Shaping a nanobody against a Dehalococcoidia protein

A lone tryptophan sits on a strand of UPF0235 protein ENP65_06530, from a Dehalococcoidia bacterium. That strand, two arginine-bearing helices and nearby loops form the site for a nanobody. All structures and binding effects here are predictions from modelled interfaces, not measurements.

Target sequence: MGRLKVRVIPGAGRFEIAGWQGDTLRIRVAEPARAGRANAGLVRGLARTLGLPESAVAIRRGHAARIKLVEVTGLDDAELLRRLGGPEHG

Starting nanobody: QVQLVESGGGLVQPGGSLRLSCAASRSISGAIIMGWYRQAPGKERESVASHFQSGSTNYADSVKGRFTISRDNAKNTVYLQMNSLKPEDTAVYYCTTLYYDIPPPSWGQGTQVTVSS

Predicted structure:
Amino acid sequence: MGRLKVRVIPGAGRFEIAGWQGDTLRIRVAEPARAGRANAGLVRGLARTLGLPESAVAIRRGHAARIKLVEVTGLDDAELLRRLGGPEHG
Amino acid sequence: QVQLVESGGGLVQPGGSLRLSCAASRSISGAIIMGWYRQAPGKERESVASHFQSGSTNYADSVKGRFTISRDNAKNTVYLQMNSLKPEDTAVYYCTTLYYDIPPPSWGQGTQVTVSS
């Protein structure tokens, strides 16, 4: 199970993985920040990006915040970072 | 399914330069992430550079200031310009992509870079 810190930018016209800022991946979602819509858009877009079912992607913390902790079943931390272009720190 | 072909590797002296190319079978304008990884003998594969659709880039600390990742959407090609090469840069270099709604490709054969006197 891999874990990912995400900064969500809602209402952004389209889903887009925008790049890393430190240990936090910036993700734009098309959905607005209301009624759980941005969260649903995040889960759907991230699952599609990783080639996983939506059930493999879960928000564990920060459901009402822009910075969220996301868990991904089926990938470990190292593989998740590799796929998402994560920063290589020595 | 996206197919990727790496090229441009070779033998070069320390301080030299090489430009690696990664040709994609699909338009890279839709690629969310294009990246370069490398694997030295007996070591784990490591991320070297990433280029996001947004224009943002990431680099491994060991290559910052020496390597530059870029895209040419018209040629469906991503590049890694490697300058001031060091023996520790010796590795097989691989490219990778992520597209929305498309499975990521398997690792290919890569391209060998050897930096030696």

Numbering runs sequentially along each chain, without an antibody scheme. Initially, the nanobody's CDR2 loop lies along the target strand around Trp20, CDR3 meets the helix carrying target Arg48, and the framework reaches the target's C-terminal stretch. Each round alters the parent sequence, meaning the best nanobody so far.

The first round combines I32Y, F52L and D101E. Ile32 in CDR1 touches target Ile17, Phe52 in CDR2 covers target Ile17, Gly19, Trp20 and Gly85, and Asp101 in CDR3 forms a salt bridge with target Arg48. The set is predicted to be strongly affinity-reducing. No reliable pose emerges, and the three changes cannot be judged separately.

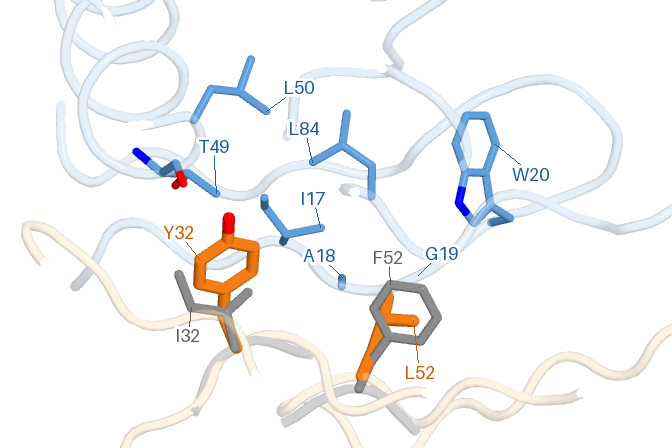
F52L and I32Y are overlaid on the parent pose near target Ile17 and Trp20, with old side chains gray, new ones orange and target residues blue. Only one of the repeated predictions is pictured each time, with dashes for its possible hydrogen bonds; some don't hold up in repeat predictions, and the text doesn't count them.

P104L replaces a CDR3 proline that has no lasting target contact. The change is predicted to impair binding severely, leaving the placement uncertain. Proline restricts the backbone, so it may hold this loop in a useful shape.

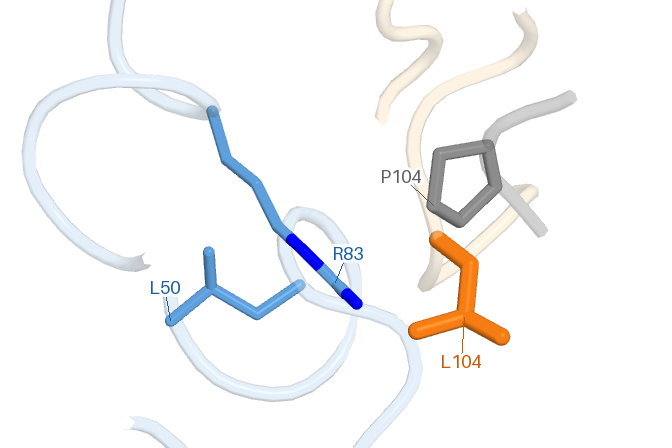
P104L is overlaid on the parent pose near target Leu50 and Arg83.

L98Y alters a CDR3 leucine resting against target Thr49. The variant is modelled as a worse binder than the parent. It has no dependable pose, but an aromatic ring may be too bulky beside this helix.

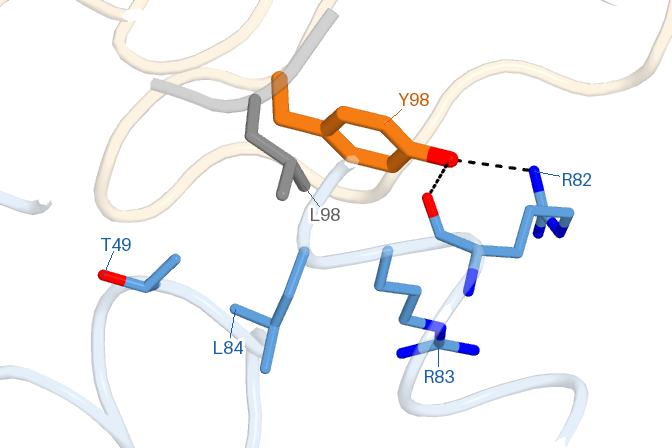
L98Y is shown with target Thr49, Arg83 and Leu84.

S50I, S54D and S56A replace CDR2 serines together. Ser50 touches target Gly85, Ser54 hydrogen-bonds to the backbone of target Ala18, and Ser56 grazes target Ala18 and Gly19. The computed outcome is a large loss of binding, with no settled pose. Added bulk, added charge or lost hydroxyls could each contribute.

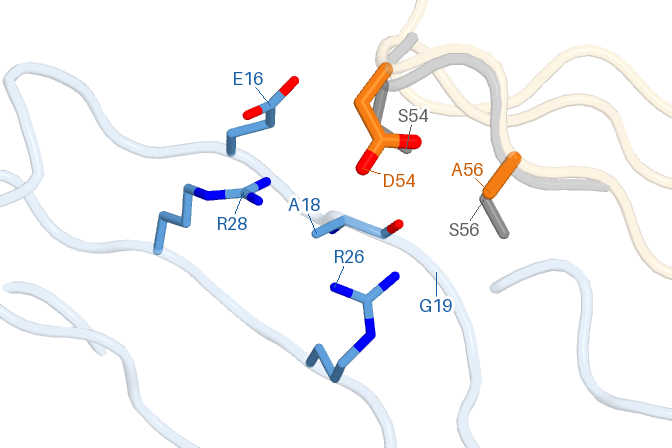
S54D and S56A are overlaid on the parent pose near target Glu16, Ala18 and Gly19.

S56I alters only the serine grazing target Ala18 and Gly19. The mutant is expected to bind less avidly than the parent, and its position is unresolved. A branched hydrocarbon may be a poor neighbour for the strand's polar backbone.

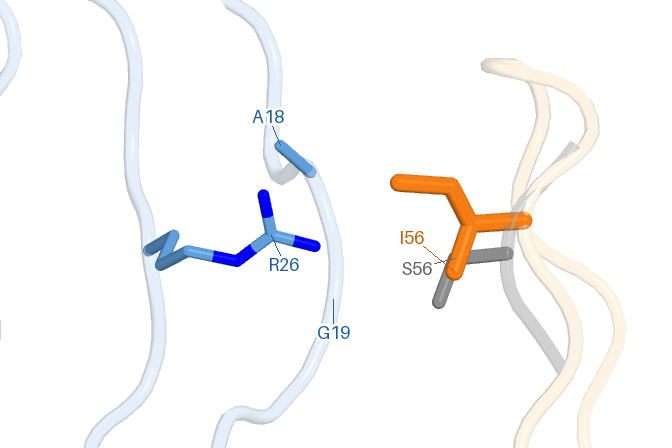
S56I is shown with target Ala18, Gly19 and Arg26.

S50N, S56D and L98F revisit the residues beside target Gly85, Ala18 and Thr49, respectively. Together they are predicted to reduce affinity, and they yield no trustworthy pose. Phenylalanine may crowd the helix as tyrosine might, although its effect is not isolated.

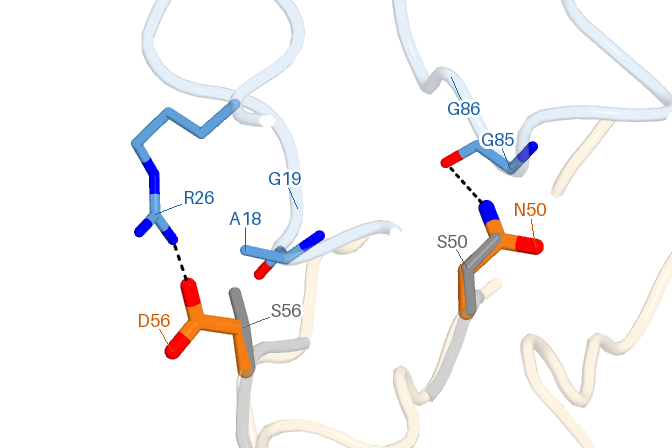
S56D and S50N are shown with target Ala18, Gly19 and Gly85.

S56N puts an amide in place of the serine that brushes target Ala18 and Gly19. Predicted binding hardly moves, so the parent sequence stays. Asn56 hydrogen-bonds to the backbone of target Ala18, and nanobody Asp101 adds a backbone bond to target Arg48. A neutral polar group seems acceptable here, though extra bonds need not bring a net gain.

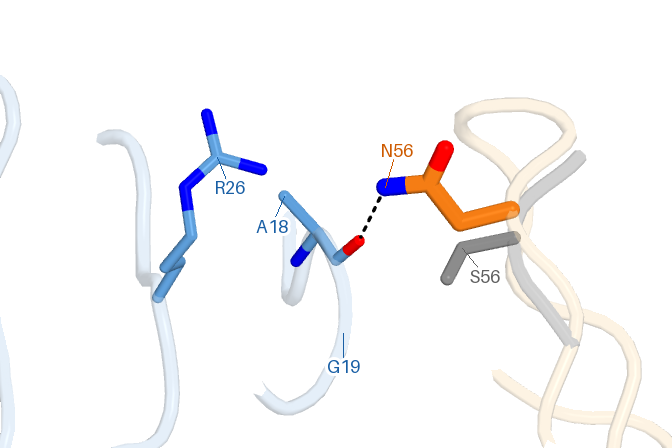
S56N is shown with target Ala18, Gly19 and Arg26.

The next round combines I28V, F52Y and S54G. Ile28 in CDR1 has no steady contact, Phe52 spans the target strand and Gly85, and Ser54 bonds to target Ala18. The variant is modelled as a better binder and becomes the parent sequence.

Tyr52 lies against target Ile17, Ala18 and Gly19 while hydrogen-bonding to Trp20 and the backbones of Leu84 and Gly85. Gly54 bonds through its backbone to target Glu16, and Val28 remains out of contact. Nanobody Ser56, Asn58 and Tyr100 gain bonds to the target backbone at Ala18, Trp20 and Phe15, while the contacts of nanobody Ser50 and Ala60 fade. Tyrosine plausibly helps by keeping the ring and adding a hydroxyl among polar partners, but credit belongs to the whole set.

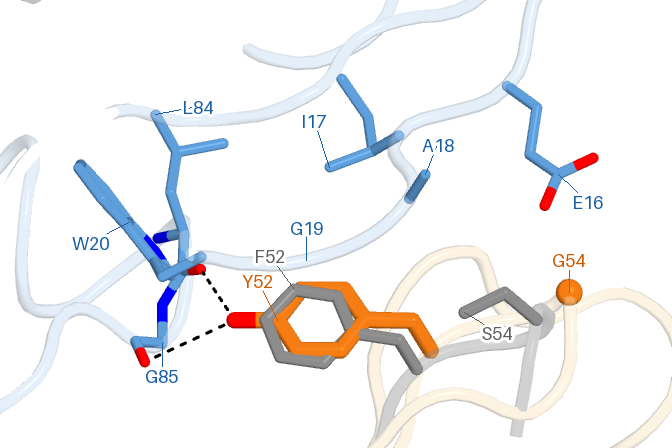
F52Y and S54G are shown with target Glu16, Ile17, Trp20, Leu84 and Gly85.

I33P replaces the CDR1 isoleucine nestled against target Leu84. The predicted outcome is a large loss of binding, without a credible pose. Proline may both weaken this hydrophobic contact and distort the backbone.

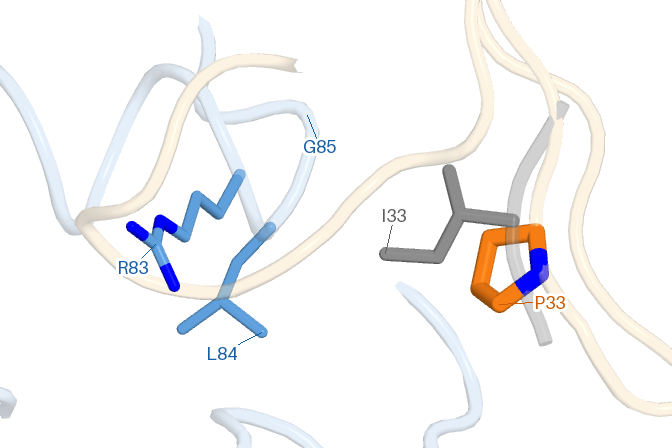
I33P is overlaid on the parent pose near target Arg83, Leu84 and Gly85.

S50D alters a serine that now only skims target Gly85. The mutant is expected to bind far less avidly and finds no clear placement. The space may suit only a small residue, and a carboxylate would be costly to bury without a positive partner.

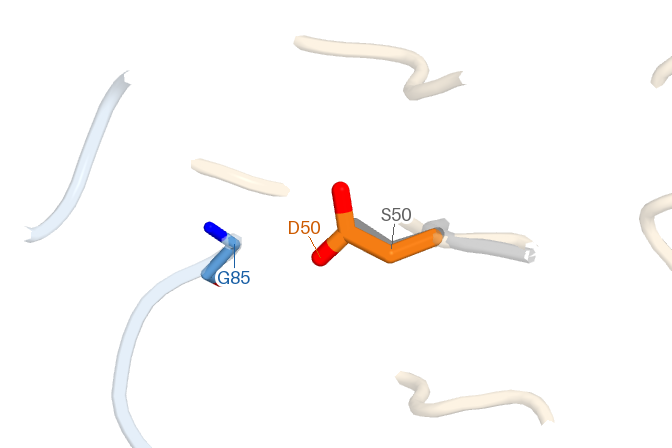
S50D is shown with target Gly85.

I33L, Y52H and G54D come together. Ile33 touches target Leu84, Tyr52 links the target strand to Leu84 and Gly85, and Gly54 bonds to target Glu16. The set is computed to be strongly affinity-reducing, with an uncertain pose. Histidine lacks tyrosine's reach and aspartate might repel target Glu16, but neither explanation is tested alone.

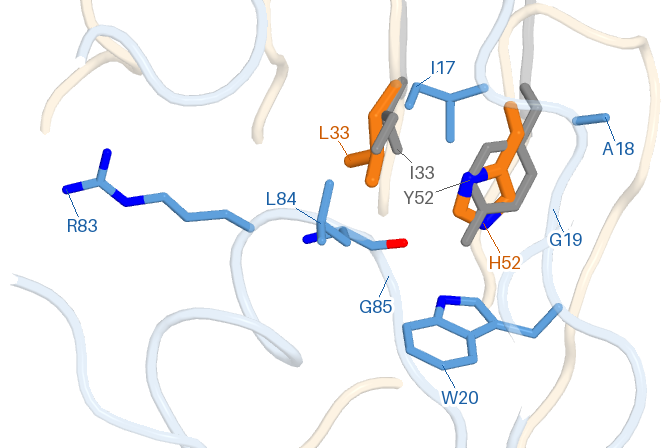
Y52H and I33L are overlaid on the parent pose near target Ile17, Trp20 and Leu84.

S56L replaces the serine now bonded to the backbone of target Ala18. The change is predicted to impair binding. Leu56 rests against that alanine without the hydrogen bond, while nanobody Tyr52 loses touch with it and Tyr100 loses its bond to target Phe15. Alongside the isoleucine and asparagine results, this suggests that the strand prefers a compact polar neighbour.

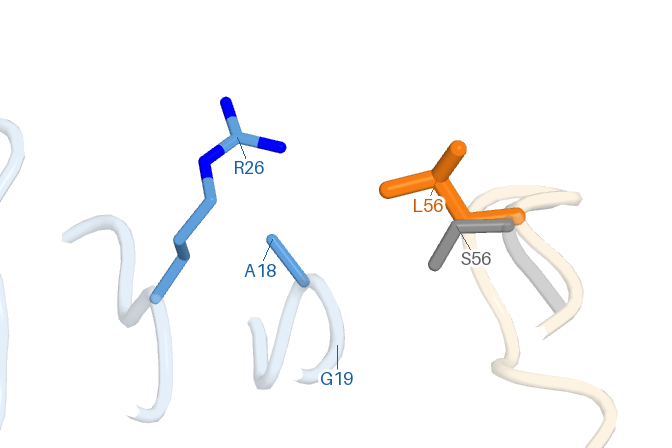
S56L is shown with target Ala18, Gly19 and Arg26.

I33H, Y52I and D101E alter the contact with target Leu84, the tyrosine's bonds around target Trp20, and the salt bridge to target Arg48. The variant is modelled as a much worse binder and cannot be placed reliably. Isoleucine cannot supply the tyrosine's side-chain hydrogen bonds, though the other changes may matter too.

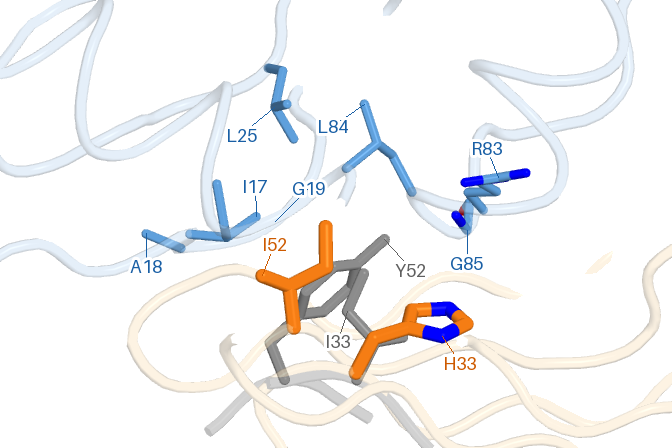
Y52I and I33H are overlaid on the parent pose near target Ile17, Gly19 and Leu84.

I102L swaps a CDR3 isoleucine with no persistent target contact for its isomer. The predicted outcome is a gain in binding, and the change is carried forward. Leu102 only brushes target Gly51, while nanobody Tyr52, Gly54 and Tyr100 lose contacts with target Ala18, Glu16 and Phe15, respectively. The contacts do not explain the gain, although moving the branch away from the backbone may ease the loop.

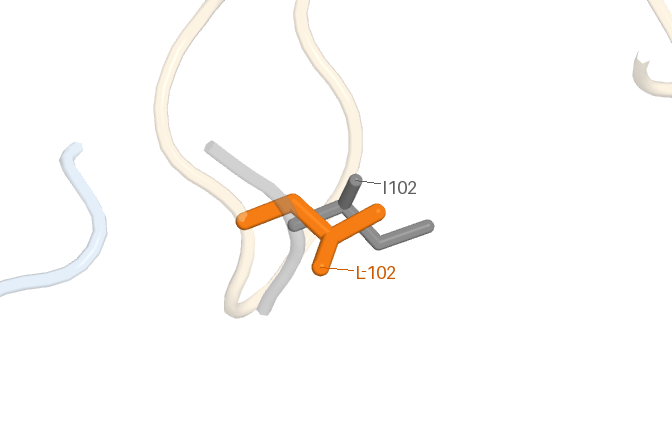
I102L is shown with no target residue close enough to draw.

N58M replaces a CDR2 asparagine that lies against target Trp20 and bonds to its backbone. The mutant is expected to bind less avidly. Met58 touches target Trp20 and Pro87 but loses the hydrogen bond, suggesting that nonpolar contact is a poor substitute for an amide here.

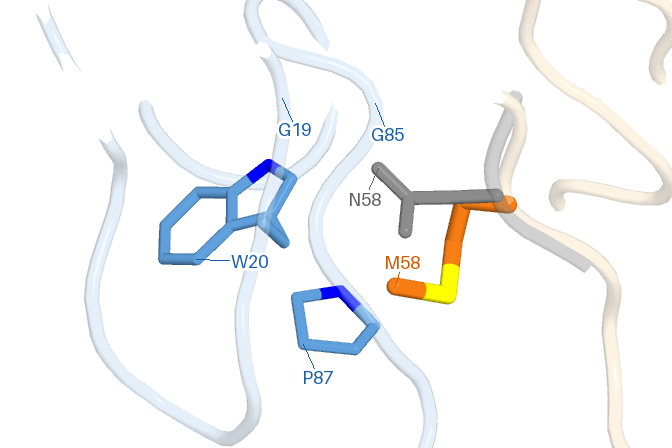
N58M is shown with target Trp20, Gly85 and Pro87.

N58I, L102Y and P104E follow together. Asn58 bonds to target Trp20, Leu102 grazes target Gly51, and Pro104 now rests on target Arg83. The set is predicted to be strongly affinity-reducing and gives no firm pose. It removes an amide and a proline whose single replacements also fare poorly, so several causes are plausible.

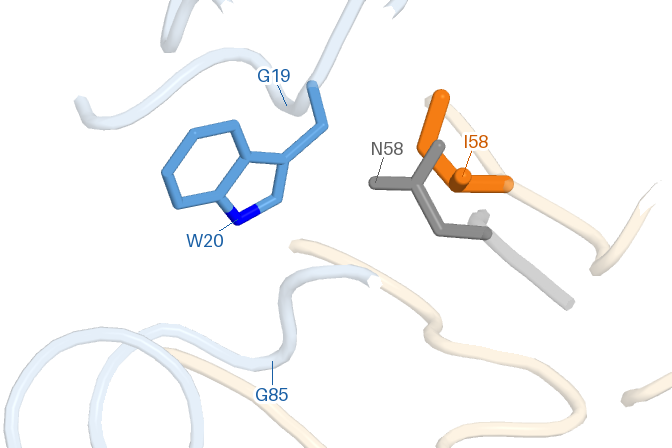
N58I is shown with target Gly19, Trp20 and Gly85.

Y52P removes the ring lying on target Ile17 and Gly19 and the bonds to target Trp20, Leu84 and Gly85. The change is computed to impair binding severely, leaving no convincing pose. Proline probably cannot span this gap, and it may also deform CDR2.

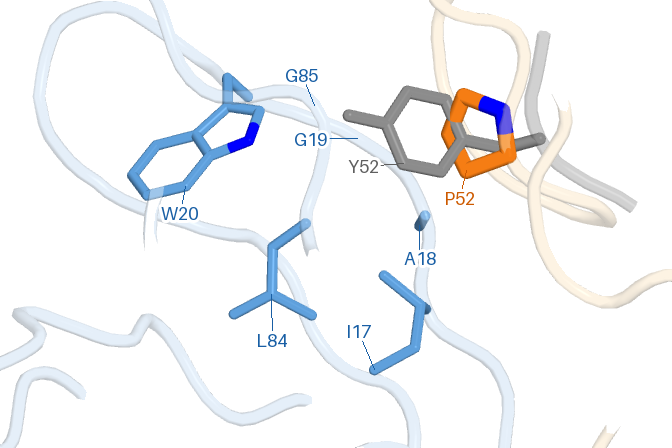
Y52P is overlaid on the parent pose near target Ile17, Trp20, Leu84 and Gly85.

M34S shrinks a CDR1 methionine that makes no steady target contact. The variant is modelled as a better binder and becomes the parent sequence. Ser34 also stays out of contact, but nanobody Ile32, Ile33 and Gln53 newly touch target Phe15, Ile17 and Arg14, respectively. Nanobody Asn58 releases target Trp20, and Leu98 leaves target Arg83. The effect seems indirect, perhaps because a smaller side chain lets the loops settle differently.

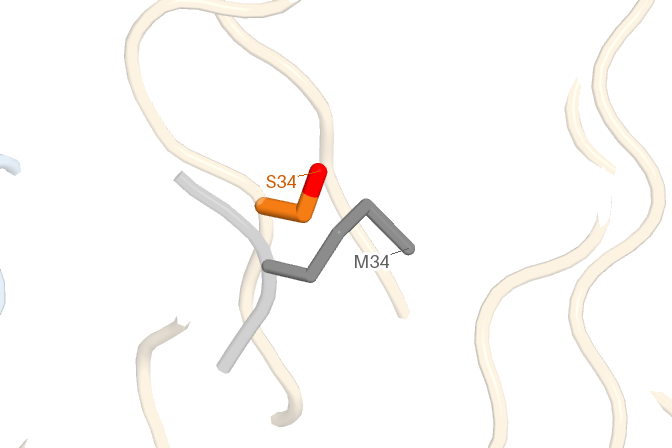
M34S is shown with no target residue close enough to draw.

Y59R, L98V and P104A are combined. Tyr59 in CDR2 grazes target Glu88, Leu98 touches target Thr49, and Pro104 now lies against target Leu50 and Gly51. The predicted outcome is a large loss of binding. Arg59 still only skims the glutamate and Val98 keeps its neighbour, but Ala104 loses steady contact. Nanobody Ile32 leaves target Thr49, while Tyr52 gains packing against target Trp20. Losing the proline is a plausible cause, though it is not isolated.

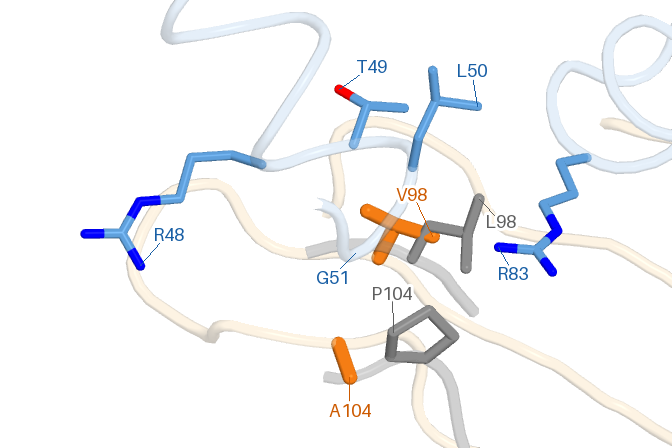
L98V and P104A are shown with target Thr49, Leu50, Gly51 and Arg83.

The best design carries I28V, M34S, F52Y, S54G and I102L. It is predicted to bind far better than the starting nanobody, with a confidently modelled interface.

Final nanobody: QVQLVESGGGLVQPGGSLRLSCAASRSVSGAIISGWYRQAPGKERESVASHYQGGSTNYADSVKGRFTISRDNAKNTVYLQMNSLKPEDTAVYYCTTLYYDLPPPSWGQGTQVTVSS

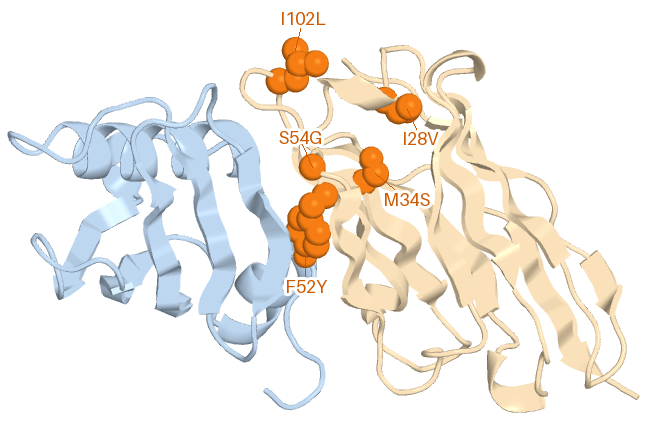
The final complex is shown with the target pale blue, the nanobody pale orange and the changed side chains as orange spheres.

The predictions favor a tyrosine at nanobody position 52, with its ring over target Ile17 and Gly19 and hydrogen bonds to Trp20 and the backbone of Leu84 and Gly85. Around it, they favor small or neutral polar residues: Ser50, Gly54 bonding to target Glu16, serine or asparagine at 56 bonding to target Ala18, and Asn58 bonding to target Gly85.

Aliphatic side chains carry much of the remainder, with nanobody Ile32 and Ile33 covering target Phe15, Ile17, Thr49 and Leu84, Leu98 on target Thr49, and Pro104 on target Leu50 and Gly51. Nanobody Tyr100 meets target Phe15, Gly45 and Arg48, and framework Tyr37 meets target Arg82, although neither tyrosine is varied. Ser34 and Leu102 are favored despite little or no direct contact. The predictions argue against proline at 33 or 52, aspartate at 50, hydrophobic replacements at 56 or 58, an aromatic ring at 98, and giving up the proline at 104.